User: The target is a DUF6881 domain-containing protein from Pseudomonadota, possibly just one domain of it.

Target sequence: MNFIRVNWKHDLPSEPTTIYSEVDDSGWELRKVEVFANGAMGYASKLKSAGGTGLSKEPLPSLNEIAIDPQFDPVVISPDDFERIWKTAAS

Starting nanobody: QVQLVESGGGSVQPGESLRLSCQASGRLSSFKIAAWYRQAPGKQRELVARIASRFSTRYGDSAWGRFTISRDNTRNTVYLQMTSLNVEDTAVYYCNGLEELGDNSYRYEEYWGRGTQVTVSS

Co-folded model of the target and the binder:
């Protein structure tokens, strides 16, 4: 089980600037939070979703594959860091 | 220049599935965002699905839970898998792509396909 944060550099108001993912050992996304520049949030899990956010329908690429495009800045984060943003988005 | 060409449209009955394909004439990997939009007669064009990369997808309200967007950079193709189709899904479906201008410029040029018709009727 891995938790990642991807910062995404862009000037598009309709796209998230930060994406948080909970990913299982096979690369499948279990929960996601998207944060937009204006502070709005979307979230998704197996049971519920909001804000237009949806779970990936295929395994996520590795952090190295994501980072090939310098607009994306993926890092591993702690479970506690993920839970904090999840509680904020899905409360 | 880059061209986007849709295919896979057609007529189906309610409850059936279709898979739309969008072929890019250039390298699909140069598109940061690829999307499917649709427009029914007399209605505004609306987002169906959008993919920024293999890890980031978004769906419009009408597509929620029924449609899946994916991309295959080795085949230079973006797909829209549509399931549980109903009459309200009848529309012209357009492929859309945003290509970043220059290295790390964070500016984009938008490209549109010509569209493919999907008709759902009994």
């Amino acid at each position: 089980m891995n938790f990642i944060r991807v910062n995404w550099k862009h000037d598009l108001p309709s796209e998230p600037t930060t994406i948080y993912s909970e990913v299982d050992d096979s690369g499948w996304e279990l929960r996601k939070v998207e944060v937009f520049a204006n502070g709005a949030m979307g979230y998704a899990s197996k049971l519920k979703s909001a804000g237009g956010t949806g779970l990936s329908k295929e395994p996520l690429p590795s952090l190295n594959e994501i980072a090939i495009d310098p607009q994306f800045d993926p890092v591993v984060i702690s479970p506690d860091d993920f839970e904090r943003i999840w509680k904020t988005a899905a409360s | 220049q880059v061209q986007l060409v849709e295919s896979g449209g057609g007529s189906v009955q309610p409850g059936e599935s279709l898979r739309l394909s969008c072929q890019a004439s250039g390298r699909l990997s140069s598109f940061k965002i690829a999307a499917w939009y649709r427009q029914a007669p007399g209605k505004q064009r609306e987002l169906v699905a959008r993919i920024a990369s293999r890890f980031s997808t978004r769906y419009g309200d009408s597509a929620w839970g029924r449609f899946t967007i994916s991309r295959d950079n080795t085949r230079n193709t973006v797909y829209l898998q549509m399931t549980s189709l109903n009459v309200e899904d009848t529309a012209v479906y357009y492929c859309n792509g945003l290509e970043e201008l220059g290295d790390n410029s964070y500016r984009y040029e938008e490209y549109w396909g010509r569209g493919t018709q999907v008709t759902v009727s009994s």

What is the site like?

Advisor: It spans strands, loops and part of a helix, mixing hydrophobic target residues such as Trp8, Ile66 and Phe72 with acidic ones such as Glu15, Glu34 and Asp69. Numbering is sequential along each chain, without an antibody scheme. All structures and binding effects here are computed predictions, not measurements. Each round is compared with the reference, the best design so far.

User: Round 1 changes the nanobody's lysine 32 to threonine, arginine 107 to lysine and tyrosine 108 to phenylalanine. What happens?

Advisor: A predicted gain makes this the reference. In CDR1, Thr32 trades a salt bridge to target Asp69 for hydrogen bonds to Asp69 and Gln71, and packs against Trp8 and Phe72. In CDR3, Lys107 pairs with target Asp11, while Phe108 gives up a hydrogen bond to Gln71 but lies against His10, Leu12 and Gln71. Closer packing may help, though no mutation is isolated.

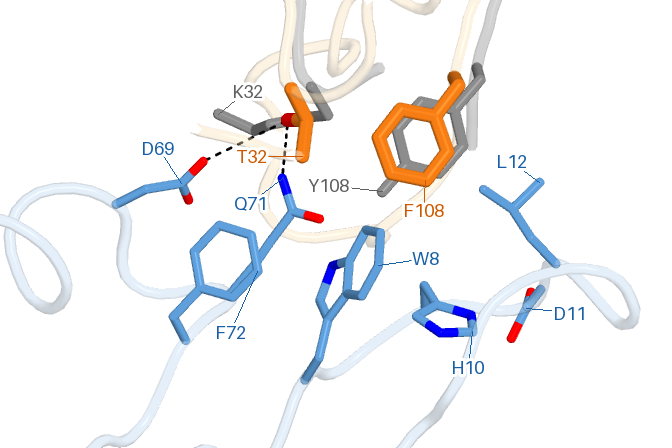
Lysine 32 to threonine and tyrosine 108 to phenylalanine near target Trp8, Leu12 and Gln71, with old side chains gray, new ones orange and target residues blue. These views use one predicted model apiece and draw its polar contacts as dashes; only those that persist from model to model count as bonds in the text.

User: Round 2 tries arginine 50 to tyrosine, arginine 54 to phenylalanine and leucine 98 to aspartate.

Advisor: The predicted loss is large, with no reliable placement on the target. In the reference, CDR2's Arg50 forms salt bridges with target Glu15 and Glu34, Arg54 rests on Pro61, and the binder's Leu98 only grazes Leu12. Removing positive charge and adding negative charge plausibly suits this acidic surface poorly.

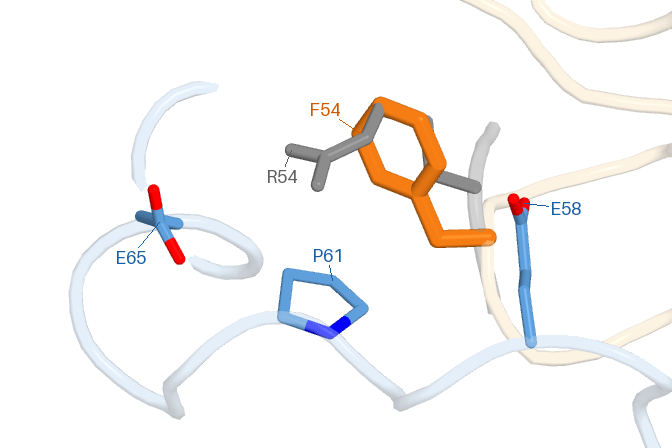
Arginine 54 to phenylalanine, with target Glu58, Pro61 and Glu65.

User: What about round 3, phenylalanine 55 to leucine, serine 56 to glutamine and phenylalanine 108 to tyrosine?

Advisor: Together they give a predicted loss. Phe55 covers target Val6, Ile19, Pro61, Ile66 and Phe72, whereas leucine here reaches only Leu60 and Ile66. Gln56 touches target Ile19 instead of hydrogen bonding to Glu34, and Tyr108 barely meets the target. Any of these could contribute.

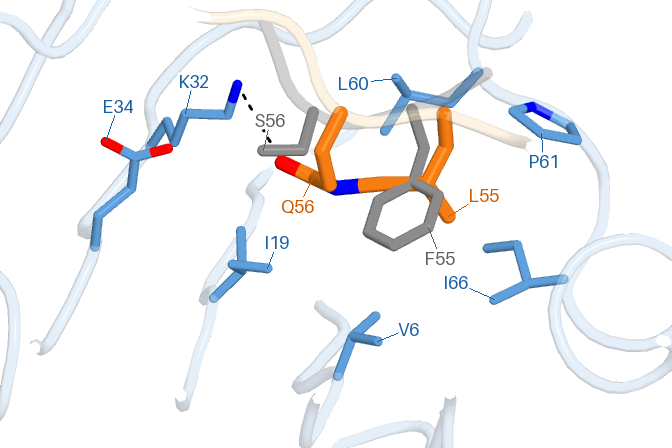
Phenylalanine 55 to leucine and serine 56 to glutamine, with target Ile19, Glu34 and Ile66.

User: Round 4 has arginine 54 to lysine, phenylalanine 55 to glycine and arginine 58 to lysine.

Advisor: This is a large predicted loss, leaving the pose uncertain. Glycine removes the binder's side chain from the hydrophobic patch. Arg58 pairs with target Glu34, packs against Phe36 and hydrogen bonds to the Gly51 backbone, an arrangement lysine may not reproduce despite its charge.

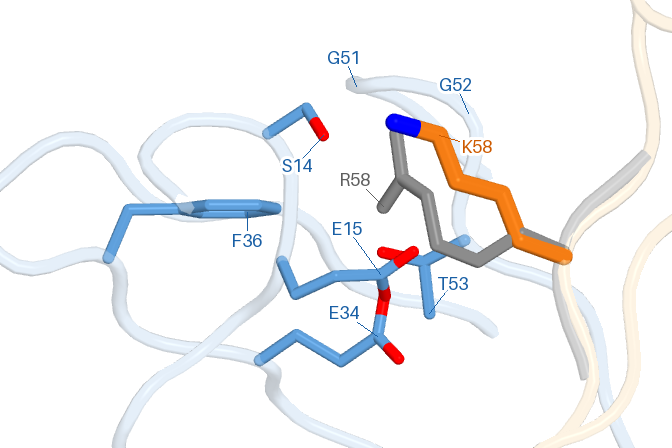
Arginine 58 to lysine, laid onto the reference pose, with target Glu34, Phe36 and Gly51.

User: And round 5, serine 53 to arginine, threonine 57 to serine and tyrosine 59 to lysine?

Advisor: Again the predicted loss is large, and no dependable pose emerges. In the reference, Ser53 touches target Phe72, while Thr57 and Tyr59 hydrogen bond to the backbone of target Gly54 and Gly52. The replacements might unsettle that pairing, but the contacts cannot identify the cause.

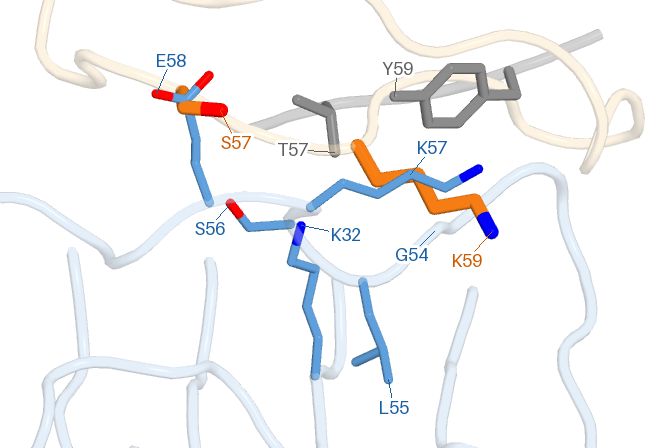
Threonine 57 to serine and tyrosine 59 to lysine, laid onto the reference pose, near target Gly54 and Lys57.

User: Round 6 takes serine 56 to threonine and phenylalanine 108 to arginine.

Advisor: The pair brings a predicted loss. Arg108 gains a salt bridge to target Asp11 but leaves His10 and Gln71. Thr56, like glutamine earlier, meets target Ile19 and loses the Glu34 hydrogen bond, suggesting that serine fits this spot better. The binder's Arg50 also loses its bridge to Glu34.

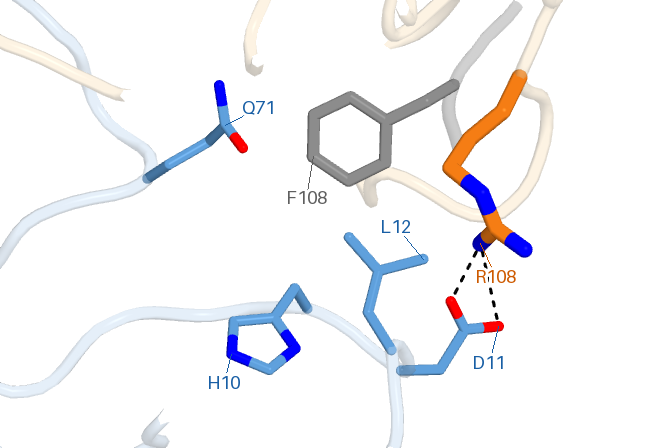
Phenylalanine 108 to arginine, with target His10, Asp11, Leu12 and Gln71.

User: How does round 7 fare, with isoleucine 33 to alanine, arginine 54 to isoleucine and tyrosine 106 to glutamine?

Advisor: It shows a large predicted loss and no trustworthy pose. The reference's Ile33 packs against target Trp8 and Glu15, Arg54 against Pro61, and Tyr106 against Lys9 and Gln71. Shrinking the isoleucine and removing a positive charge could both matter.

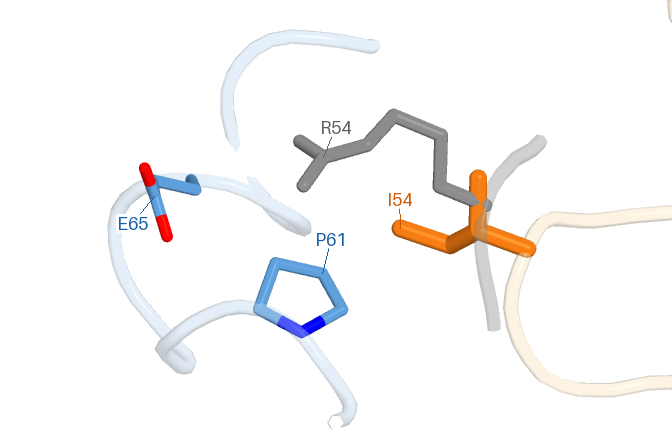
Arginine 54 to isoleucine, with target Pro61 and Glu65.

User: Round 8 is arginine 58 to histidine and tyrosine 59 to histidine.

Advisor: A large predicted loss follows, with the placement unresolved. Histidine is shorter than arginine and mostly neutral, so it probably cannot keep the salt bridge to target Glu34. Binder position 59 pairs with target Gly52 through its backbone, making that side chain's role less clear.

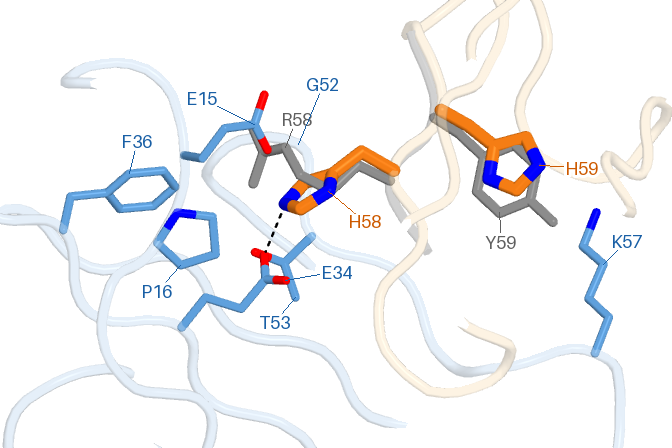
Arginine 58 to histidine and tyrosine 59 to histidine, with target Glu34, Phe36 and Gly52.

User: Round 9 combines arginine 54 to tyrosine, serine 56 to proline and tyrosine 106 to glycine.

Advisor: The result is a large predicted loss, without a credible pose. Proline lacks the serine hydroxyl available to target Glu34 and may distort CDR2. Glycine removes the ring that meets target Lys9 and Gln71, and binder position 54 again loses its charge.

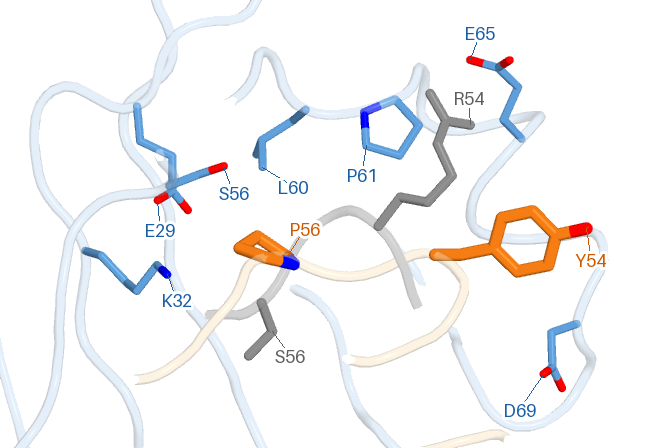
Arginine 54 to tyrosine and serine 56 to proline, with target Lys32, Pro61 and Glu65.

User: What comes of round 10, isoleucine 33 to leucine, tyrosine 59 to phenylalanine and tyrosine 106 to phenylalanine?

Advisor: These amount to a predicted loss. Leu33 keeps target Glu15 but misses Trp8, suggesting that side-chain shape matters there. Phe59 preserves the backbone pairing with target Gly52. Phe106 shifts from target Gln71 to His10, and the binder's Lys107 loses its bridge to Asp11.

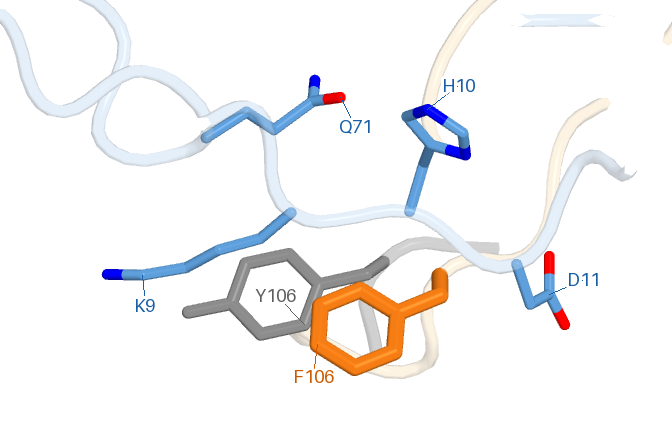
Tyrosine 106 to phenylalanine, with target Lys9, His10 and Gln71.

User: Round 11 brings serine 53 to arginine, arginine 54 to lysine and phenylalanine 55 to leucine.

Advisor: The predicted gain is large, and this becomes the reference. Arg53 keeps contact with target Phe72 and adds a salt bridge to Asp69. Lys54 stays on Pro61 and pairs with target Glu58. The binder's Leu55 covers less than phenylalanine did, but retains Ile66 and Phe72, and its backbone hydrogen bonds to target Lys32. Each mutation appeared earlier in a losing combination, so their effects seem to depend on the accompanying changes.

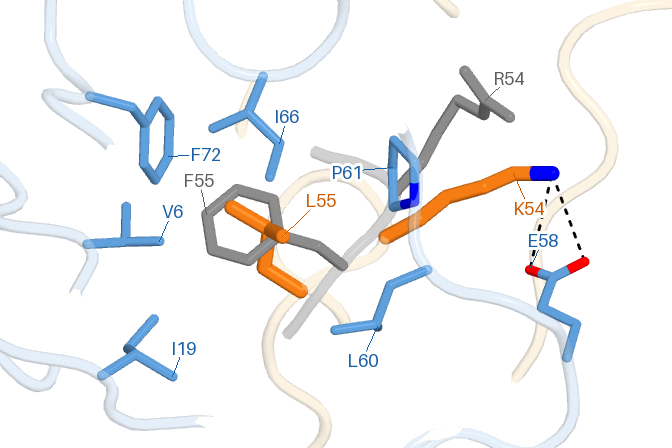
Phenylalanine 55 to leucine and arginine 54 to lysine, with target Glu58, Pro61, Ile66 and Phe72.

User: Round 12 changes threonine 57 to valine and tyrosine 106 to arginine.

Advisor: That yields a predicted gain and a new reference. Where Thr57 only brushes the target, Val57 packs against target Gly54 and Leu55 and pairs backbones with Gly54. Arg106 keeps contact with Lys9, hydrogen bonds to the His10 backbone and takes over the Asp11 salt bridge from the binder's Lys107. Either mutation could account for the gain.

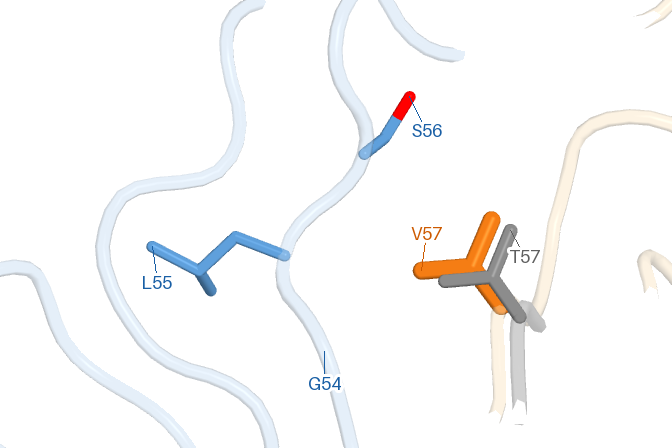
Threonine 57 to valine, with target Gly54, Leu55 and Ser56.

User: And round 13, threonine 32 to leucine, lysine 54 to arginine and leucine 55 to tryptophan?

Advisor: It comes out as a predicted loss. Trp55 covers more of the hydrophobic patch, but Arg54 lacks the bridge to target Glu58, and Leu32 loses Phe72 and the Gln71 hydrogen bond. The binder's Ser56 and Val57 also lose their bonds to target Glu34 and Gly54, so the bulky ring may displace its neighbors.

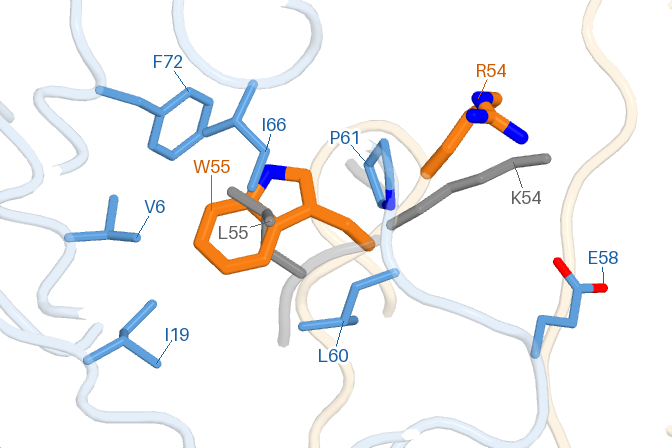
Leucine 55 to tryptophan and lysine 54 to arginine, with target Ile19, Glu58, Pro61 and Ile66.

User: Round 14 tries isoleucine 33 to valine, arginine 53 to glycine and valine 57 to glutamate.

Advisor: Here the predicted loss is large. Gly53 forfeits the bridge to target Asp69 and most contact with Phe72, while Val33 keeps Trp8 but loses Glu15. Glu57 retains the backbone pairing and bridges to target Lys32, yet sits near Glu29, where repulsion may offset the benefit.

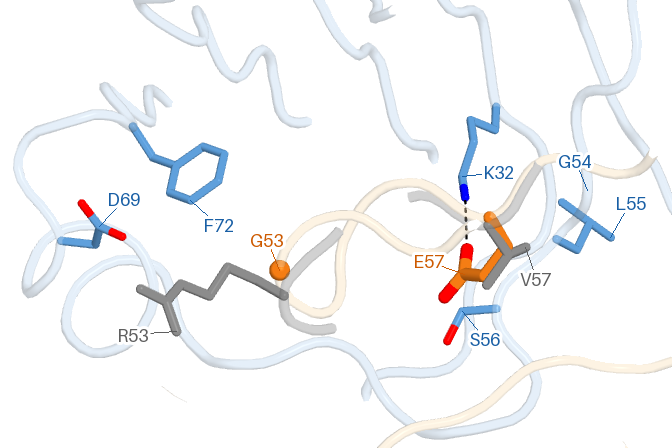
Valine 57 to glutamate and arginine 53 to glycine, with target Lys32, Asp69 and Phe72.

User: Round 15 has leucine 55 to tyrosine, serine 56 to asparagine and arginine 58 to threonine.

Advisor: They produce a large predicted loss and no convincing pose. Both binder residues that bond to target Glu34, Ser56 and Arg58, are replaced, which is a plausible cause. Tyrosine also brings a hydroxyl toward the hydrophobic patch around target Ile66.

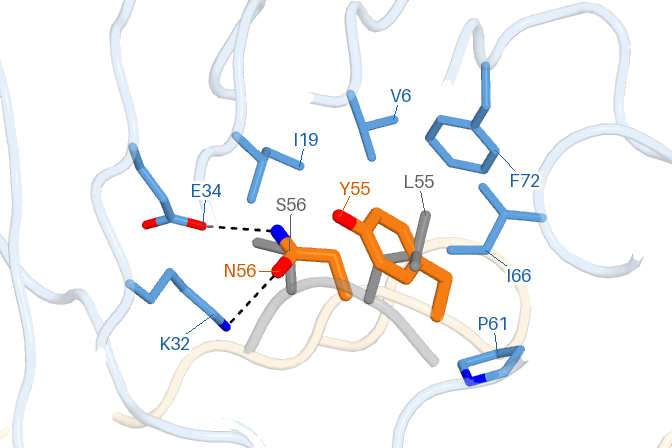
Leucine 55 to tyrosine and serine 56 to asparagine, with target Glu34, Ile66 and Phe72.

User: What about round 16, arginine 53 to serine, aspartate 103 to asparagine and phenylalanine 108 to tyrosine?

Advisor: A predicted loss results. Ser53 still touches target Phe72 but cannot form the Asp69 salt bridge. Asn103 keeps the contact with target Pro70, and Tyr108 swaps packing against Gln71 for a hydrogen bond. The missing bridge is a likely contributor, though it is not isolated.

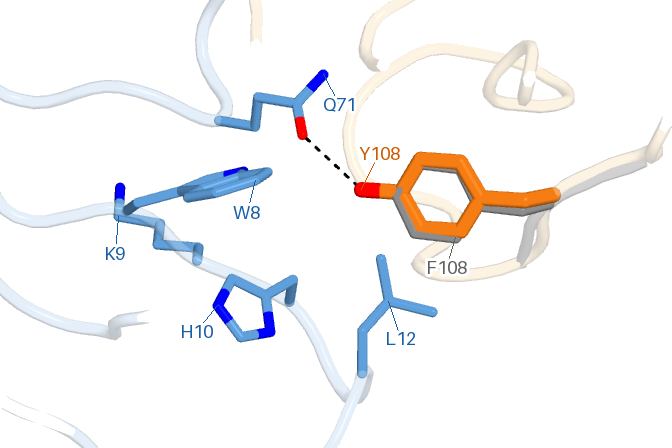
Phenylalanine 108 to tyrosine, with target His10, Leu12 and Gln71.

User: Which design is best overall, and what does this target want?

Advisor: The round 12 design, carrying the mutations of rounds 1, 11 and 12, is a large predicted gain over the start, with a confidently modelled interface.

Its sequence: QVQLVESGGGSVQPGESLRLSCQASGRLSSFTIAAWYRQAPGKQRELVARIARKLSVRYGDSAWGRFTISRDNTRNTVYLQMTSLNVEDTAVYYCNGLEELGDNSRKFEEYWGRGTQVTVSS

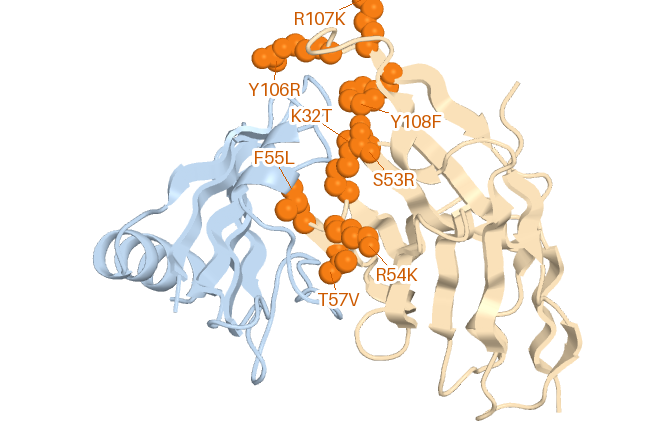
The final complex, with the target pale blue, the binder pale orange and side chains that differ from the start as orange spheres.

The predictions favor an interface carried mainly by CDR2, with positive side chains facing target acids: Arg50 at Glu15, Arg53 at Asp69, Lys54 at Glu58 and Arg58 at Glu34. Small, polar Ser56 also serves Glu34. The binder's Leu55 supplies hydrophobic contact with Ile66 and Phe72, while Val57 and Tyr59 pair backbones with the target loop at Gly54 and Gly52.

In CDR1, they favor branched Thr32 and Ile33 against target Trp8. In CDR3, they favor Arg106 at target Asp11 and a nonpolar ring, Phe108, against Leu12 and Gln71.

The changes to avoid, judged only in combinations, are replacing the binder's Ile33, Ser56 or Arg58, removing positive charge from CDR2, adding acid at 57, and putting glycine, tyrosine or tryptophan at 55.